# Mutating a nanobody against a bacterial EthD family reductase

Target, an EthD family reductase: MIKVTVFYGNEEGKSFNMDYYVNTHMPLVQERLTPFGMRYYNVEQGISDTDPNAPPMYVAVGYLLFNDVDGVHEGFKTHGRELVGDVKNFTDIEPKFLISELVA

Starting nanobody, numbered sequentially along the chain: DVQLVESGGGLVQAGGSLGLSCAASGTSYRILTMGWYRQAPGKQREMVATSTDFGIPVYADSAKGRFTISRDNAKNTVYLQMNSLKPEDTAVYYCNYFIEKTPTRYEDYWGQGTQVTVSS

Co-folded model of the target and the binder:
């Protein structure tokens, strides 16, 4: 299994609309990318650092599960402009991406 | 240990309807996604509809507006209601359960397949 992790950093002066992300953006991602082997997604909201009094490094993290890496690249090649173009509708934070293999 | 039992296939005239069902037994694992796939002769298996345990169902373009997937989590059962059937829908239909065995290990289980034949 391949995981695509999308990080939204906790940046001063920036905002993140979690309701839009969960109810509009991620369902859109699923609809567009399921034909390319996307199997599941999760969303996490940042709570804190390991110090409970410190703010989290990320305000939100999204996880996508894919059958293989070719599906990730073909899916984003086909729909990436639309999906990345939707980011401005819920945040002014620039997302950071990691494509990884589940090993343990 | 997971066993899938399918039912509901058959022969129907164009414009007709069929309902498919698939039940899983023998699992306490979390079933993330239940889905229906089909394979026509000489073609690759293709997704028809999927349903996650929390998300909006996803349909192939060929199924949108005609097919409805639903799931009963208490019975570990997935359904496909197929309306306005066309000869192009003729295929073997397979149910699929995508199961989380561990947080890093996922497995697919497939039904035996059920034939759907749509005559003109």
């Amino acid at each position: 299994m391949i995981k695509v992790t999308v990080f939204y950093g906790n940046e001063e002066g920036k905002s993140f609309n979690m309701d839009y992300y969960v109810n509009t953006h991620m369902p859109l991602v699923q609809e567009r990318l399921t034909p390319f082997g996307m199997r599941y997604y999760n969303v996490e909201q940042g709570i804190s650092d390991t110090d409970p009094n410190a703010p989290p490094m990320y305000v939100a993290v999204g996880y996508l599960l894919f059958n293989d890496v070719d599906g990730v690249h073909e899916g984003f090649k086909t729909h990436g402009r639309e999906l990345v173009g939707d980011v401005k509708n819920f945040t002014d934070i620039e997302p950071k991406f990691l494509i990884s293999e589940l090993v343990a | 240990d997971v066993q899938l039992v399918e039912s509901g296939g058959g022969l129907v005239q164009a414009g007709g309807s069929l309902g498919l069902s698939c039940a899983a037994s023998g699992t306490s694992y979390r079933i993330l996604t239940m889905g229906w796939y089909r394979q026509a002769p000489g073609k690759q298996r293709e997704m028809v509809a999927t349903s996650t345990d929390f998300g909006i169902p996803v349909y192939a373009d060929s199924a949108k507006g005609r097919f409805t997937i639903s799931r009963d989590n208490a019975k570990n059962t997935v359904y496909l209601q197929m309306n306005s059937l066309k000869p192009e829908d003729t295929a073997v239909y397979y149910c699929n359960y995508f199961i989380e065995k561990t947080p890093t290990r996922y497995e697919d289980y497939w039904g035996q397949g059920t034939q759907v034949t749509v005559s003109s």

All structures and outcomes here are computed predictions, and none has been tested by experiment.

## L32V + D108S

What happens when the nanobody gets smaller side chains at CDR1 position 32 and CDR3 position 108?

Result: L32V + D108S is computed to be unfavorable, so the starting design stays the parent, the best design so far. Valine still rests against the target's Y40, as leucine does. Uncharged serine, however, only grazes the target's R39, where aspartate forms a salt bridge. The binder's I56 also loses the target's P27. The missing charge pair is a plausible cause, though neither mutation is isolated.

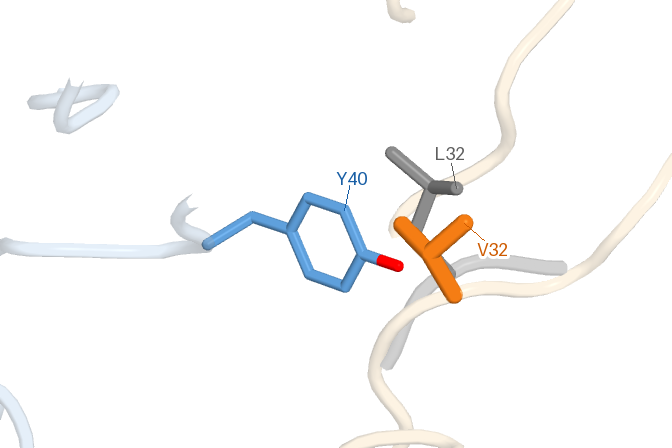
L32V beside target Y40, with the old side chain gray, the new one orange and target residues blue. Only one of the repeated predictions is pictured each time, with dashes for its possible hydrogen bonds; the text goes by what most predictions agree on, which may be fewer bonds.

## F98E + T104S

How does CDR3 respond to an acid at 98 and a serine at 104?

Result: F98E + T104S is computed to be strongly unfavorable, and the variant cannot be placed reliably on the target. In the parent, F98 lies against target M1 and R39, while T104 meets target L102 and A104. Glutamate might seem a natural partner for arginine, but it probably makes a poor replacement for a greasy ring next to methionine.

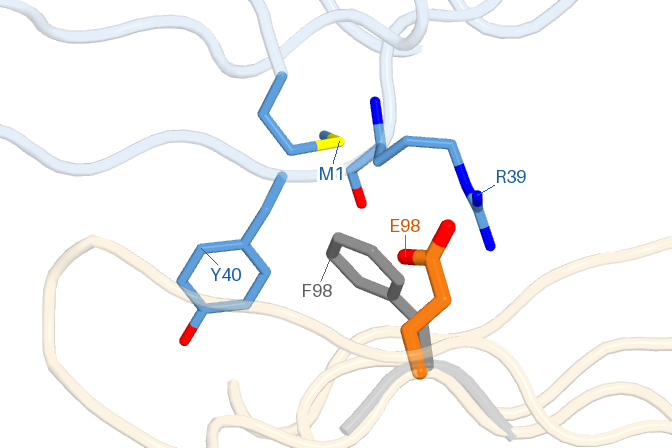
F98E laid onto the parent's pose, with target M1, R39 and Y40.

## F54H

Does it matter if the CDR2 ring at 54 becomes polar?

Result: F54H is computed to be neutral, and the parent stays. Histidine keeps phenylalanine's contacts with the target strand at Y40 and Y41 and adds a hydrogen bond to Y40. That bond may only repay the cost of taking a polar ring out of water.

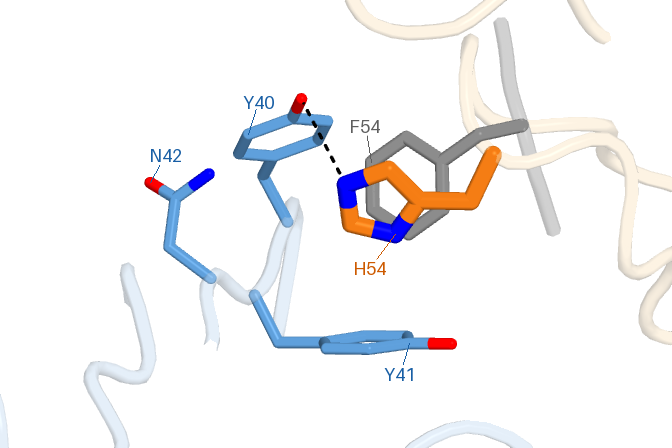
F54H with target Y40, Y41 and N42.

## L32F + D108W

What do aromatic side chains do at binder positions 32 and 108?

Result: L32F + D108W is computed to be highly unfavorable, leaving no trustworthy binding geometry to inspect. The parent's L32 touches target Y40, and its D108 pairs with target R39. Tryptophan cannot supply that charge, and either ring could crowd the interface.

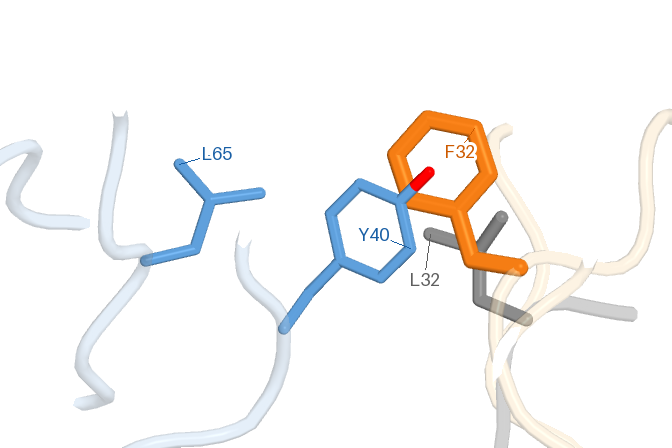
L32F with target Y40 and L65.

## D53M + D108E

What if one binder aspartate turns hydrophobic and another grows longer?

Result: D53M + D108E is computed to be very unfavorable. E108 keeps the salt bridge to target R39, so suspicion falls on CDR2 position 53. Methionine still touches target Y40 but lacks aspartate's hydrogen bond to it. The binder's R30 loses its own bond to Y40, and its F54 leaves target Y41, suggesting that D53 helps organize this polar cluster.

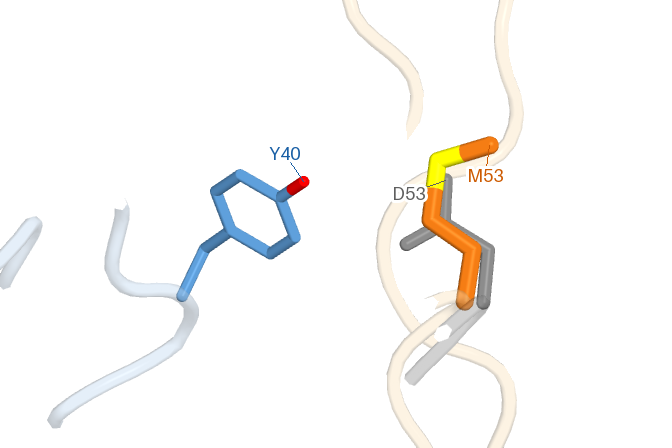
D53M next to target Y40.

## L32V + F54K

How does valine at binder position 32 fare alongside lysine at 54?

Result: L32V + F54K is computed to make little difference. V32 retains contact with target Y40. K54 gives up the ring's packing against Y40 but hydrogen-bonds to it and to the backbone of neighboring Y41. The binder's I56 gains target Y41, while its Y106 loses target M1. Valine's tolerance here points toward D108S as the problem in the first variant, unless lysine is masking a cost.

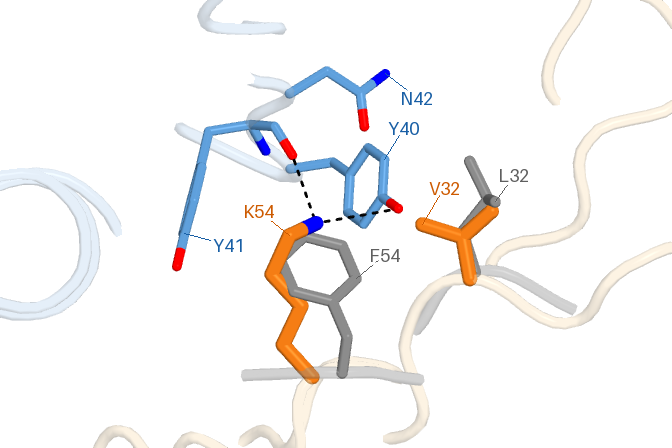
F54K and L32V with target Y40, Y41 and N42.

## Y106V

What follows from shrinking the CDR3 tyrosine at 106?

Result: Y106V is computed to be about even with the parent. Tyrosine spans the target's M1, L65 and L102, whereas valine reaches only M1. Broad coverage of this hydrophobic patch apparently adds little.

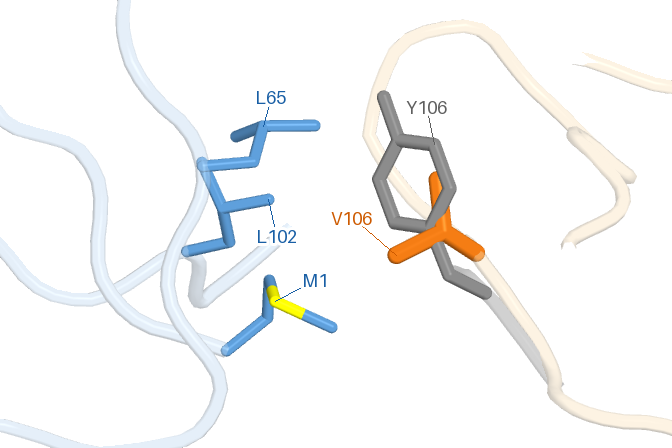
Y106V with target M1, L65 and L102.

## L32A

Is a methyl group enough at binder position 32?

Result: L32A is computed to be unfavorable. Alanine still touches target Y40, but offers much less nonpolar surface than leucine, which may explain the decline. Elsewhere, the binder's Y106 loses target M1.

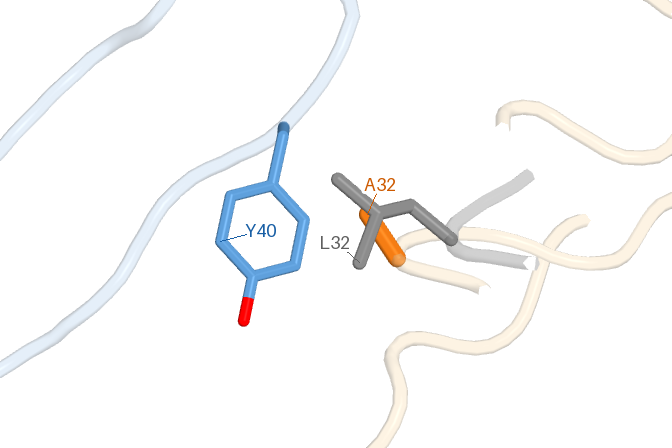
L32A beside target Y40.

## F98L + Y106F

What comes of two hydrophobic substitutions in CDR3?

Result: F98L + Y106F is computed to be neutral. L98 keeps target M1 and R39, F106 keeps target M1, L65 and L102, and the binder's M47 picks up target P35. Neither the aromatic ring at 98 nor the hydroxyl at 106 seems essential.

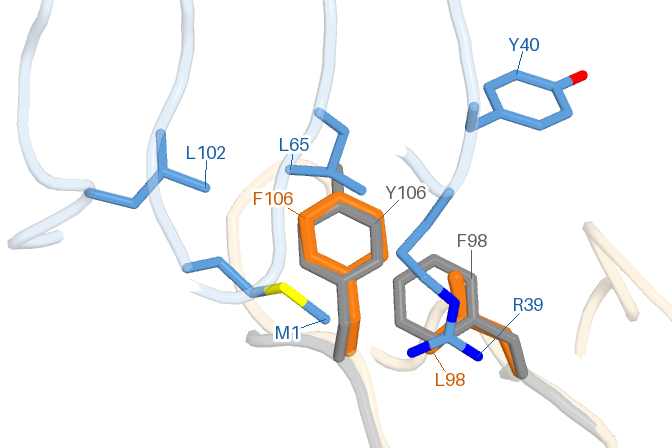
F98L and Y106F with target M1, R39, Y40, L65 and L102.

## T52N + F54H

How does histidine at 54 behave with asparagine nearby in CDR2?

Result: T52N + F54H is computed to be favorable and becomes the parent. N52 keeps threonine's contact with target Y40 and adds a hydrogen bond to Q30 on the target helix. H54 bonds to target Y40 and now also to the Y41 backbone. The binder's I56 gains target Q30, although the salt bridge from framework K64 to target E31 disappears. Since F54H alone is neutral, asparagine appears to make the difference, perhaps in cooperation with histidine.

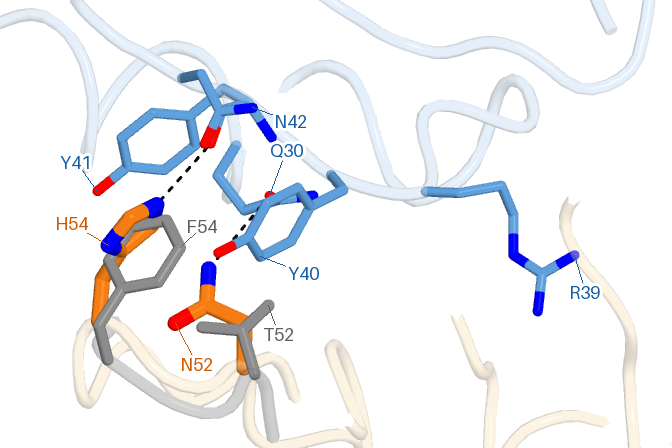
T52N and F54H with target Q30, R39, Y40, Y41 and N42.

## N52T + N96D

What if binder position 52 returns to threonine while CDR3 gains an acid at 96?

Result: N52T + N96D is computed to be unfavorable. D96 forms a salt bridge with target R39, which asparagine only brushes. But T52 lacks the hydrogen bond to target Q30, and the binder's I56 loses Q30 too. This fits a useful role for N52, though burying another acid may carry its own cost.

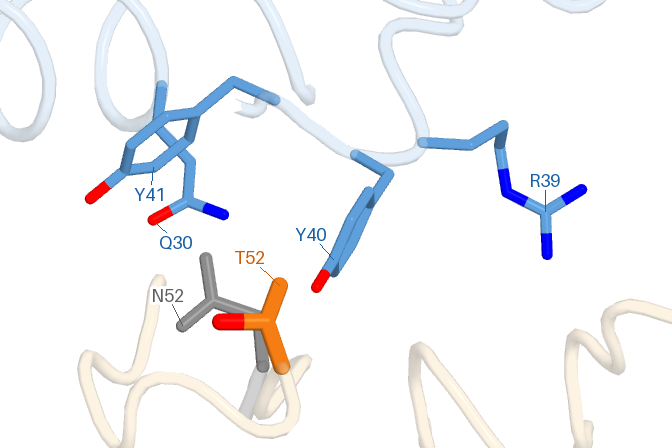
N52T with target Q30, R39, Y40 and Y41.

## D53I + H54Q

What happens with isoleucine and glutamine side by side in CDR2?

Result: D53I + H54Q is computed to be sharply unfavorable. The parent's D53 and H54 both hydrogen-bond to target Y40; I53 hardly reaches it, and Q54 holds no consistent contact at all. The binder's N52 loses target Q30 and Y40, and its I56 loses Q30. Much of CDR2 seems to disengage, with little compensation from a new contact between binder F98 and target L65.

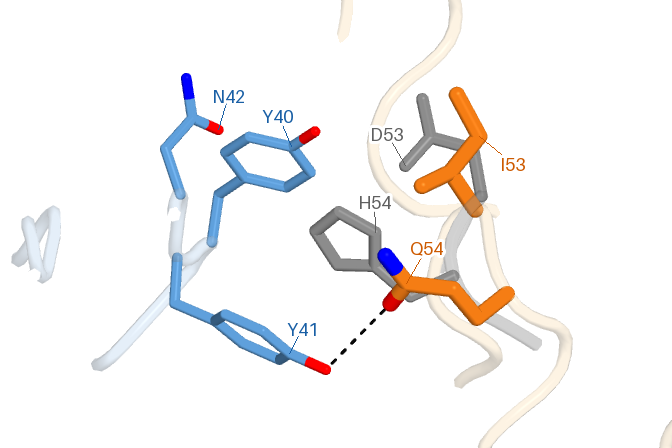
D53I and H54Q with target Y40, Y41 and N42.

## T33V

What is the effect of swapping a hydroxyl for a methyl at CDR1 position 33?

Result: T33V is computed to be favorable and is carried forward. Threonine hydrogen-bonds to the backbone of target R39, while the similarly shaped valine only skims R39 and Y40. The salt bridge from binder K64 to target E31 returns, but binder N52 and I56 both lose their links to target Q30. These contacts do not clearly explain the gain, though they show that the N52 hydrogen bond is dispensable here.

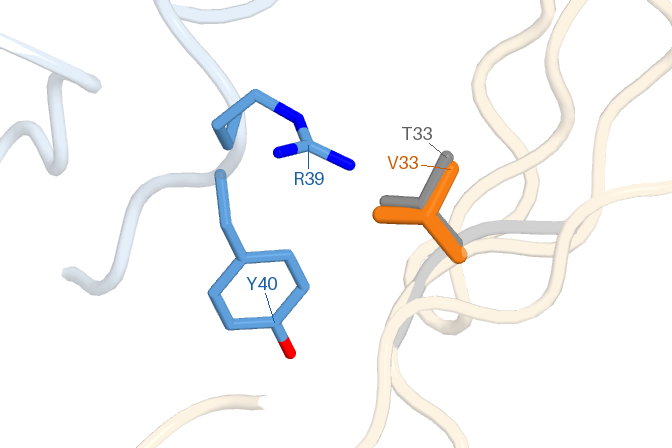
T33V with target R39 and Y40.

## I56T + P57K

How do two more polar residues at the end of CDR2 fare?

Result: I56T + P57K is computed to be favorable, making this variant the parent. T56 keeps isoleucine's contact with target P27, adds Q30 and hydrogen-bonds to Y41, linking the target's helix and strand. Neither proline nor lysine at 57 makes a lasting contact. Threonine offers the visible explanation, but removing proline could also help the loop settle.

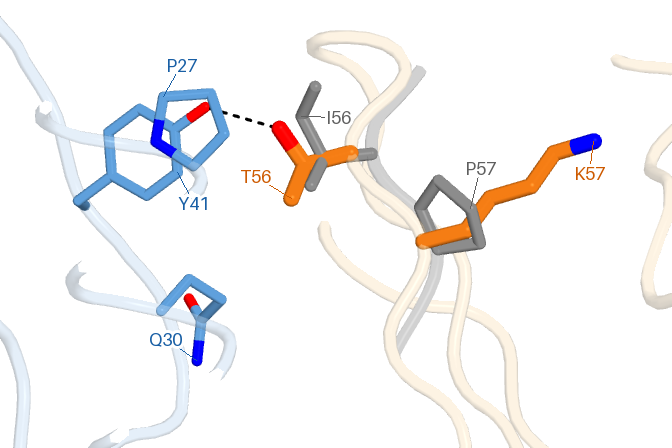
I56T and P57K with target P27, Q30 and Y41.

## T104N + Y106P

What do asparagine and proline do to this stretch of CDR3?

Result: T104N + Y106P is computed to leave things much as they are. The parent's T104 touches target A104, and its Y106 touches target L65 and L102. N104 only grazes L102, and P106 only grazes L65. New contacts, from binder R105 to target L102 and binder V33 to target Y40, may offset the losses.

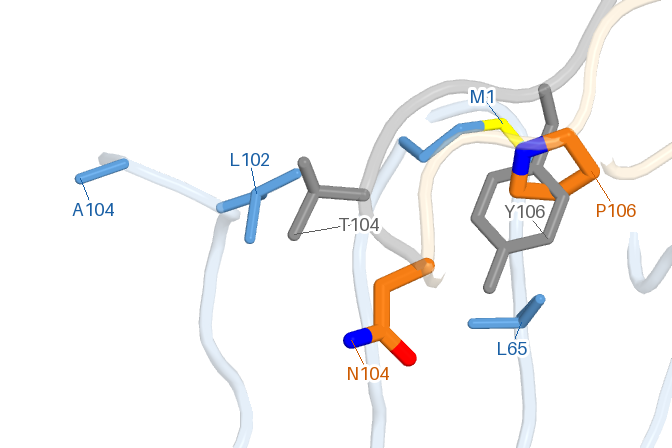
T104N and Y106P with target M1, L65, L102 and A104.

## F98Y + T104K

What if CDR3 gains a hydroxyl at 98 and a positive charge at 104?

Result: F98Y + T104K is computed to be unfavorable. Y98 keeps target R39 but loses phenylalanine's contacts with target M1 and L65. K104 gives up target A104 and sits near the target's K3, another positive charge. Lost hydrophobic contact and charge repulsion could each contribute.

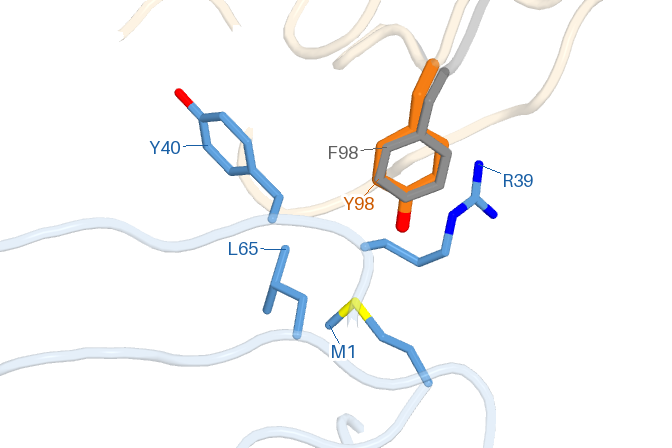
F98Y with target M1, R39, Y40 and L65.

## D53R + T56E

How does CDR2 take a charge reversal at 53 and an acid at 56?

Result: D53R + T56E is computed to be unfavorable. E56 keeps target P27 and the hydrogen bond to Y41, though not Q30. R53 touches target Y40 without aspartate's hydrogen bond, and binder R30 again loses its bond to Y40. The K64 salt bridge and F98's contact with target L65 also go. New hydrogen bonds from binder N96 and T104 apparently fail to compensate. Every variant replacing D53 has declined, although each carries a second mutation.

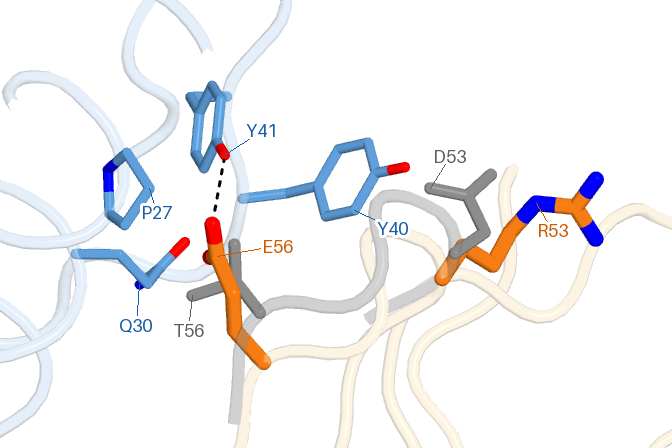
D53R and T56E with target P27, Q30, Y40 and Y41.

## T104S

Does the methyl group of the binder's T104 matter?

Result: T104S is computed to be neutral. Serine touches target A104 just as threonine does. This points to glutamate as the likely problem in F98E + T104S, although that variant has an earlier parent.

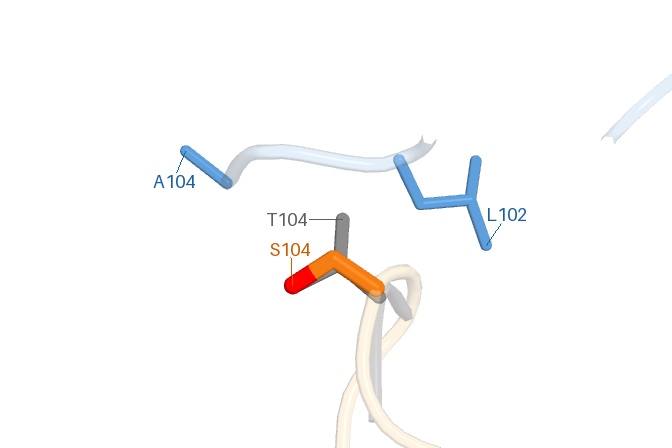
T104S with target L102 and A104.

## F98W

What does a larger ring do at binder position 98?

Result: F98W is computed to bring no clear change, so the parent stands. Tryptophan keeps target M1, R39 and L65 and adds Y40, while binder Y106 trades target L102 for M1. The site seems to have room for extra bulk without rewarding it.

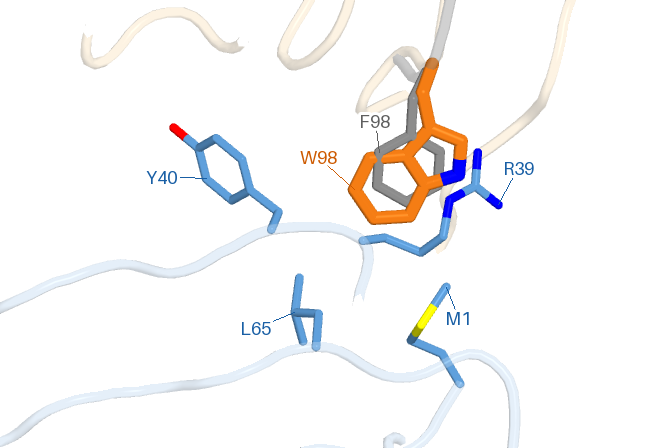
F98W with target M1, R39, Y40 and L65.

## The final design

The best design carries T33V + T52N + F54H + I56T + P57K. It is computed to be far more favorable than the start, and its interface is predicted with confidence.

Final sequence: DVQLVESGGGLVQAGGSLGLSCAASGTSYRILVMGWYRQAPGKQREMVATSNDHGTKVYADSAKGRFTISRDNAKNTVYLQMNSLKPEDTAVYYCNYFIEKTPTRYEDYWGQGTQVTVSS

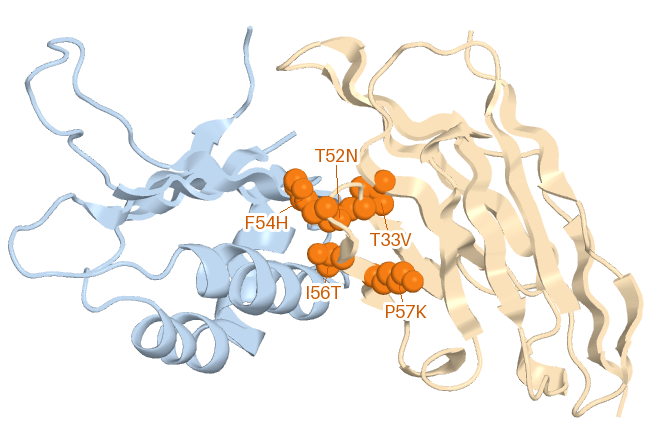
The final complex, with the target pale blue, the binder pale orange and the mutated side chains as orange spheres.

## What this target wants from a binder

The predictions favor a binder centered on the target strand at R39, Y40 and Y41. Binder R30, D53 and H54 hydrogen-bond to Y40, with L32 and N52 nestled against it. Aspartate at 53 looks especially worth keeping, as does a medium-sized hydrophobic residue at 32. Asparagine at 52 is favored alongside H54, and valine is preferred to threonine at 33.

Along the target helix, the modelled interface uses a small polar T56, introduced together with K57, to touch P27 and Q30 while bonding to Y41. Binder V58 and the K64 salt bridge to target E31 complete that side.

In CDR3, the predictions favor an acid at 108 facing target R39 and a hydrophobic residue at 98 near target M1 and L65, where phenylalanine, leucine and tryptophan all serve. Positions 104 and 106 are more forgiving. Alanine at 32 is predicted to hurt. On the evidence of paired mutations, it also seems best to avoid replacing D53, putting polar groups at 98, placing a positive charge near target K3, or adding bulky rings at 32 and 108 together.